# Designing a minibinder for the UPF0122 protein IAB00_00875

Target, UPF0122 protein IAB00_00875 from Bacillota (possibly a single domain): MHKPEKLKELGKKLLLFDVYGGLLTEKQQQALALTYNDDYSLGEIAALLHISRQAVFDSIRRSEELLQSYEVKLGLIARNRREQQLIERLKLAEQNADWLEVAAVRQALSQELYD

Starting minibinder, 93 residues: MSKMEKKALERLLLIALRFVYKWRQRGGEEAEFTREEFEKFLKKNYGKGIKQSDEDKEALIKAGKEFIDENLKPGEKYSVRDLFLAIVEEFSR

Backbone model:
């Protein structure tokens, strides 16, 4: 985990785990938390859980694929990003007394919240 | 650096990476944060280790304080891009 592109990939996985991890089984959550929260290697997790390194690898890979599929289907991270960016735009517009921009952001927020 | 200290730093950097990606939700790579916001986030996350002894947690907190003192000045704003680059640099050592 030392190259920037690998760290970017890991950062996205951490976000997915933080949002969707509760949808995984307890065993899947444990394996991912050991690597994501405790920085354990596959071999260390295998020793700790008394299973093979291959079983740990397979479990982590499947769990990460499930987390990705939940975001494809539910889009909660993408929706939150859009909402947070609009909120930050609103704060800046209000600080600058840019009332045309305030109105534009309020309209965009209203549309984002429409079900 | 001891084995415990190196492990603590690596765990700290994972928490910092979480912060980067959470903060990017606001404005991408240029989203700004303060030292105080980062400190609050770390405090919330120091206890999340599953197999974390009290000694492990103390080492993690120490690593966090040292990272902050080295990279972030009070009252200044930083971009998440700056923090990501600091994380990359620390993992390269």

The site on the target was mostly helical. It combined a nonpolar patch around Leu7, Leu10, Gly11 and Leu14, an acidic region containing Asp18, Asp38, Asp39 and Glu44, and a largely polar edge from Ile77 to Glu88. The binder met it with helix 1, a loop carrying Ile50 and Lys51, and helix 4.

Each mutant was made from, and compared with, the best design so far, called the reference. All structures and outcomes here were predicted by computation, and none was tested in an experiment.

## The binder's loop and helix 1

Mutating binder Lys51 to Gln was predicted to be very harmful. In the reference, this loop lysine lay against target Leu48, and its backbone hydrogen-bonded to target Asp38. The mutant could not be placed reliably on the target. Glutamine can make the same backbone bond, so the contacts left the result unexplained.

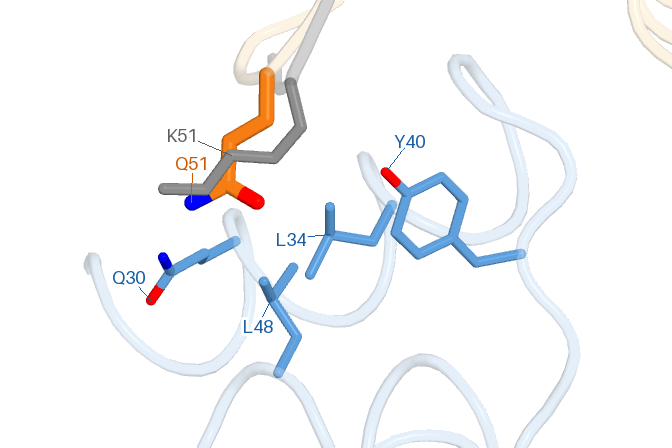
Binder Lys51 (gray) to Gln (orange), overlaid on the reference pose, with target Gln30, Leu34, Tyr40 and Leu48 in blue. These views use one predicted model apiece and draw its polar contacts as dashes; the text counts only contacts that most of the models share.

The binder mutant Gly27 to Leu ranked far lower. The glycine, in helix 1, had only grazed target Gln85, and with leucine no dependable complex emerged. A bulky side chain may have lacked room, or the backbone may have needed glycine's flexibility.

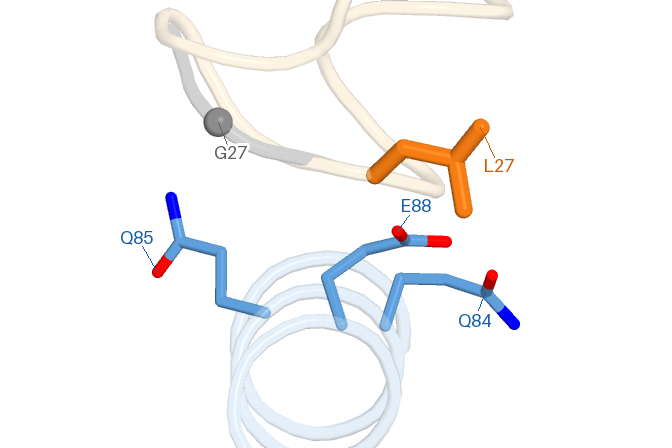
Binder Gly27 to Leu, overlaid on the reference pose, with target Gln84, Gln85 and Glu88.

Shortening binder Glu10 to Asp was expected to reduce affinity greatly. The glutamate, also in helix 1, sat close to the like charge of target Asp39. Aspartate kept that charge and generally suits helices less well, which may explain why the mutant's binding mode was uncertain.

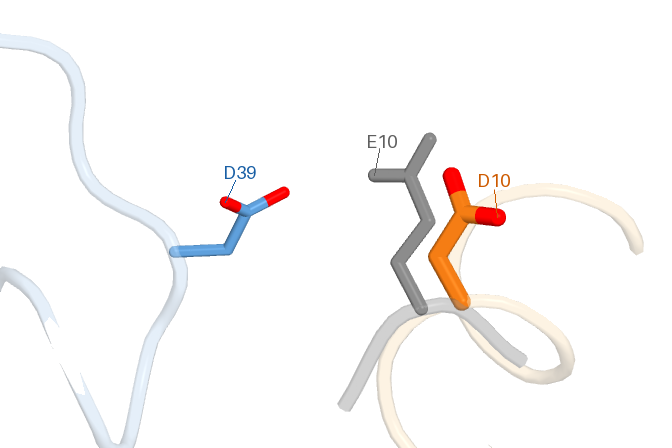
Binder Glu10 to Asp, with target Asp39.

With binder Arg26 changed to His, the design ranked far lower. The arginine had formed a salt bridge from helix 1 to target Glu88, while the mutant had no trustworthy placement. Histidine, shorter and mostly neutral, probably could not stand in for it.

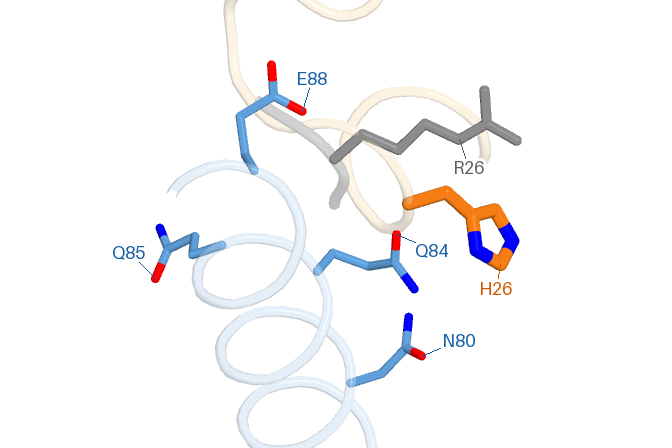
Binder Arg26 to His, with target Asn80, Gln84, Gln85 and Glu88.

Binder Arg18 to Ile was predicted to do great harm. From the middle of helix 1, the arginine had rested on target Leu14, paired with target Asp18, and hydrogen-bonded to target Asn37 and the backbone of target Tyr36. An isoleucine side chain offers none of that polar chemistry, a likely reason that no convincing complex was found.

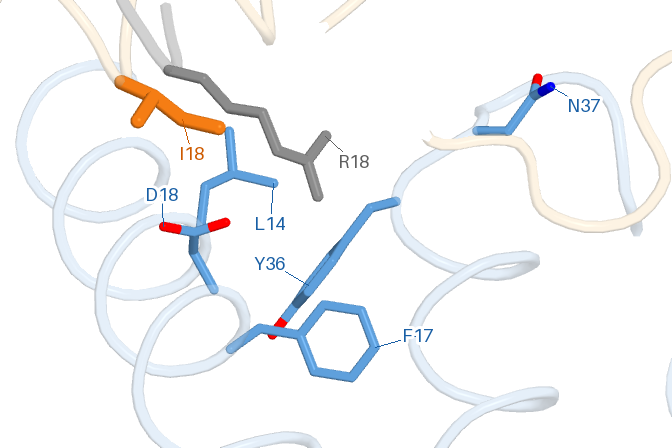
Binder Arg18 to Ile, with target Leu14, Asp18, Tyr36 and Asn37.

A mutant combining binder Leu9 to Lys, Tyr21 to Met and Lys51 to Gln ranked far lower. Leu9 had made no lasting contact, whereas Tyr21 had covered target Lys8, Gly11 and Lys12 and hydrogen-bonded to the backbone of that Lys8. The mutant's position was unresolved. The loop mutation had been damaging alone, but the share of the other two could not be separated.

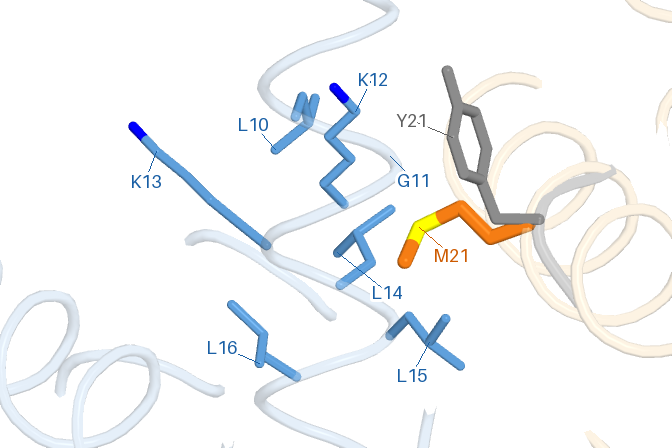
Binder Tyr21 to Met, overlaid on the reference pose, with target residues including Gly11, Lys12 and Leu15.

Together, binder Tyr21 to Met, Lys57 to Leu and Glu58 to Lys were expected to reduce affinity sharply. Positions 57 and 58, in helix 3, had no consistent contact with the target, and the mutant gave no reliable new contacts to inspect. The cause could have been the loss of the tyrosine, a disturbance of the binder's fold, or both.

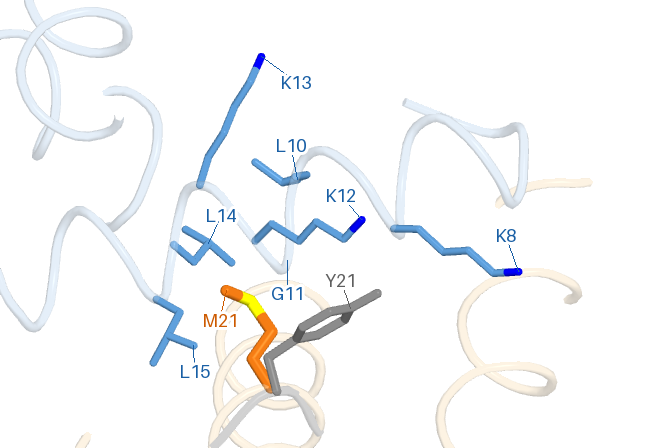
Binder Tyr21 to Met, superimposed on the reference pose, with target residues including Lys8, Gly11 and Lys12.

Changing binder Glu10 to Thr was expected to enhance affinity greatly. Where glutamate had brought a negative charge near target Asp39, the small, neutral threonine packed against it. Relief of repulsion was the likely benefit, consistent with the poor showing of aspartate. The gain came even though binder Lys7 stopped packing against target Asp39 and Tyr40, and binder Arg11 lost its salt bridge to target Asp38. This mutant replaced the starting design as the reference.

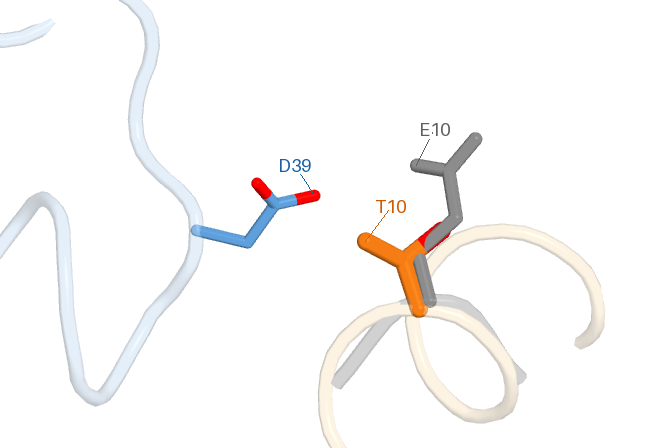
Binder Glu10 to Thr, with target Asp39.

## The nonpolar patch and its flanks

Binder Leu17 to Asp ranked far below the new reference. The leucine, in helix 1, had nestled against target Leu10, Gly11 and Leu14, where glycine leaves space for an incoming side chain. The mutant had no well-defined bound position, probably because burying a charge among hydrocarbon groups is costly.

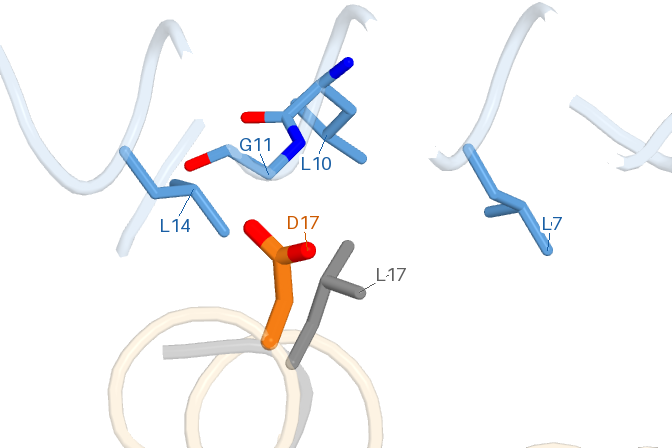
Binder Leu17 to Asp, overlaid on the reference pose, with target Leu7, Leu10, Gly11 and Leu14.

The binder mutation Gln25 to His was predicted to be harmless, with no clear gain. Glutamine had touched target Arg81 and hydrogen-bonded to its backbone. Histidine bonded to target Asn80 instead and lay against target Arg81 and Gln84. The exchange appeared about even, and the reference kept Gln25.

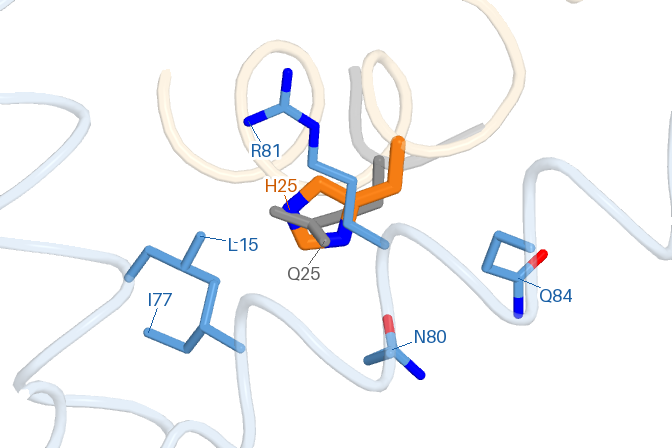
Binder Gln25 to His, with target residues including Asn80, Arg81 and Gln84.

Mutating binder Lys7 to Gly left the ranking about the same. The lysine had hydrogen-bonded to the backbone of target Asp38 and Asp39, whereas glycine made no persistent contact. The backbone bond from binder Lys51 to target Asp38 also disappeared. These bonds apparently added little net benefit here, and the mutation was not carried forward.

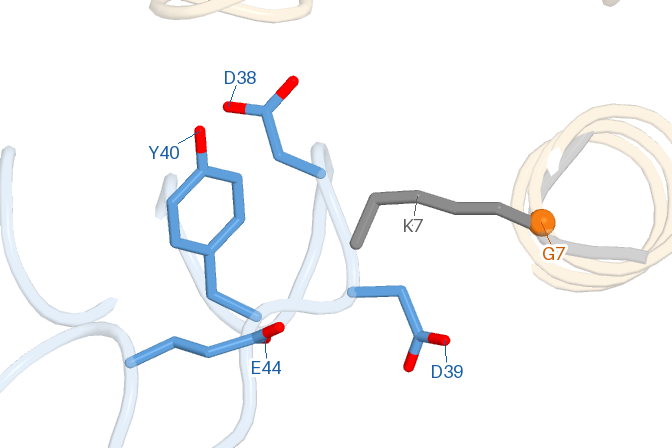
Binder Lys7 to Gly, with target Asp38, Asp39, Tyr40 and Glu44.

The combination of binder Leu14 to Val, Arg26 to Met and Phe84 to Leu was predicted to be very harmful. Binder Leu14 had only brushed the target, Arg26 had leaned on target Glu88, and Phe84 in helix 4 had covered target Pro4, Leu7 and Lys8. No credible complex remained. Smaller side chains and a lost charge may have loosened the fit, but no single mutation could be blamed.

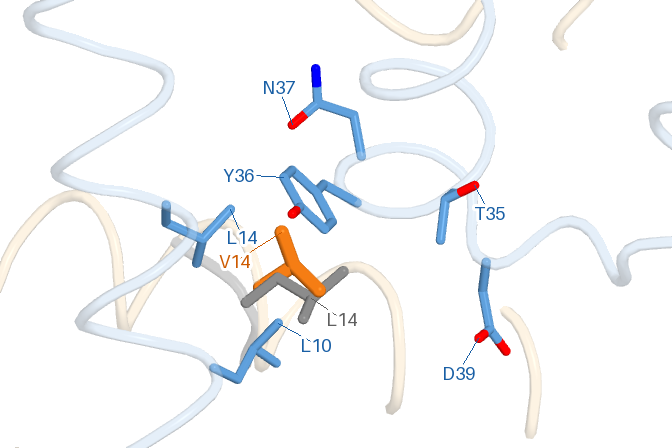
Binder Leu14 to Val, with target residues including Leu10, Leu14, Tyr36 and Asp39.

For binder Leu17 to Gln, a large reduction in affinity was expected. The leucine's seat on target Leu10, Gly11 and Leu14 again gave way to an uncertain binding mode. Since glutamine is neutral, charge alone could not explain both mutants, and the patch seemed to require a nonpolar partner.

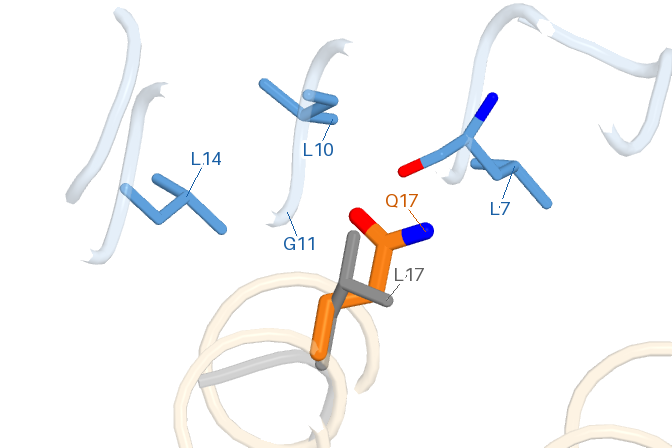
Binder Leu17 to Gln, overlaid on the reference pose, with target Leu7, Leu10, Gly11 and Leu14.

## Around the rim of the interface

Binder Lys51 to Gln, now made alongside Thr10, ranked higher and became the reference. Both side chains lay against target Leu34, Tyr40 and Leu48, and the backbone bond to target Asp38 persisted, so the contacts did not explain the gain. The same mutation had ranked far lower alongside Glu10, suggesting that its effect depended on binder position 10.

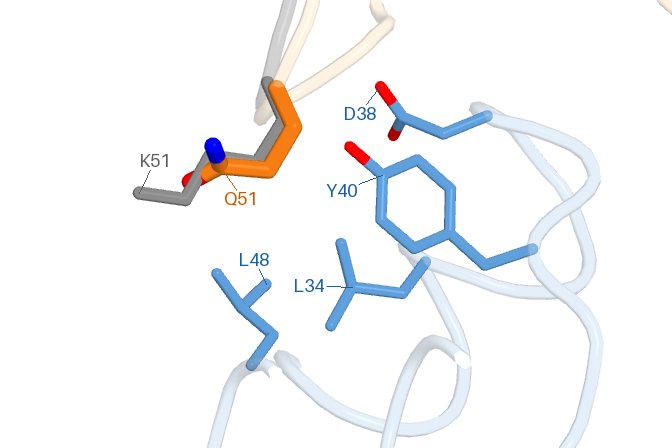
Binder Lys51 to Gln, with target Leu34, Asp38, Tyr40 and Leu48.

Changing binder Ser92 to Glu was expected to leave affinity about unchanged. Neither residue engaged the target steadily from this spot in helix 4, which probably accounted for the tolerance. The reference retained serine.

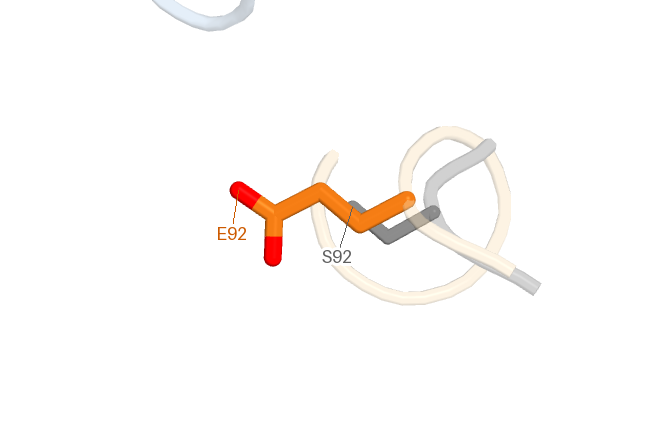
Binder Ser92 to Glu, with no target residue near enough to be drawn.

The binder mutant Gln25 to Tyr ranked far lower. In place of glutamine's contacts with target Arg81, tyrosine lay against target Leu15, Val19, Ile77 and Asn80, and its backbone bonded to target Gln84. Binder Arg26 and Phe91 also gained contacts. However, binder Arg11 and Arg18 lost their hydrogen bonds to the target backbone at Asn37 and Tyr36, respectively, and binder Leu14 lost its packing with target Leu10. The ring, larger than the tolerated histidine, may have shifted helix 1 at the expense of the central interface.

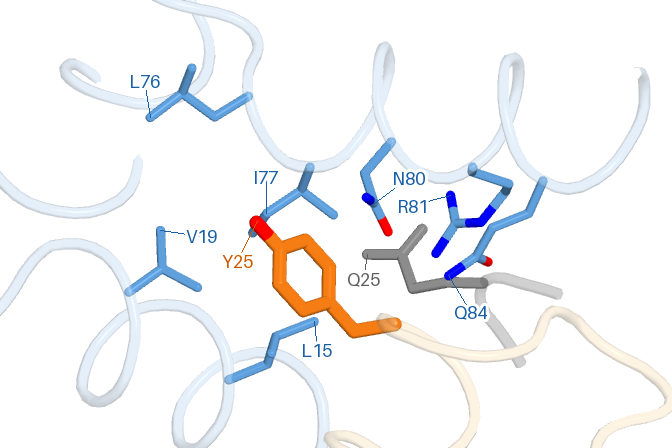
Binder Gln25 to Tyr, with target residues including Leu15, Val19, Ile77, Asn80 and Gln84.

Binder Lys7 to Arg, Tyr21 to Met and Ser92 to Glu were jointly predicted to be helpful, and all were carried forward. Arg7 kept lysine's bond to the backbone of target Asp39, while adding packing against target Tyr40 and a salt bridge to target Glu44. Met21 stayed over target Gly11 and Lys12 but traded target Lys8 for Leu15. Glu92 made no regular contact. Elsewhere, binder Leu14 gained packing with target Tyr36, and binder Gln25 switched its hydrogen bonding from the target's Arg81 backbone to its Asn80 and Ile77 backbone.

Arginine's reach into the acidic region and methionine's nonpolar fit were both plausible contributors, but neither was tested alone. Met21 had also appeared in two much poorer mutants, a reminder that a combination says little about any one member.

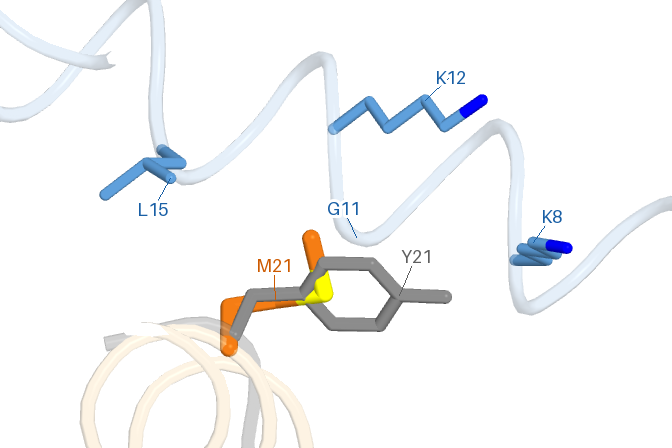
Binder Tyr21 to Met, with target Lys8, Gly11, Lys12 and Leu15.

## The whole interface

The best design overall: MSKMEKRALTRLLLIALRFVMKWRQRGGEEAEFTREEFEKFLKKNYGKGIQQSDEDKEALIKAGKEFIDENLKPGEKYSVRDLFLAIVEEFER

It carried Lys7 to Arg, Glu10 to Thr, Tyr21 to Met, Lys51 to Gln and Ser92 to Glu. It ranked far higher than the start, and its interface was predicted with confidence.

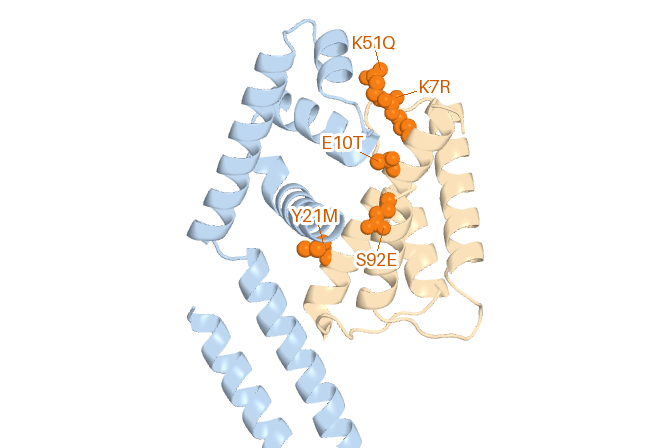
The final complex, with the target in pale blue, the binder in pale orange and the side chains that differ from the start as orange spheres.

Over the target's nonpolar patch, the predictions favored a hydrophobic side chain, leucine, at binder position 17. Binder Met21, Phe84, Val88 and Phe91 extended that cover, although their individual worth was not established. Facing the acidic region, the predictions favored binder Arg18 for its salt bridge and hydrogen bonds, and a small, neutral threonine at position 10. With Thr10 present, they also preferred Gln51 in the binder's loop and the combination containing Arg7 and Met21. At the polar edge, they favored glutamine or histidine at binder position 25, arginine at 26 and glycine at 27.

The binder features that the predictions argued against were an acid at 10, a polar or charged residue at 17, isoleucine at 18, histidine at 26, and the bulk of tyrosine at 25 or leucine at 27.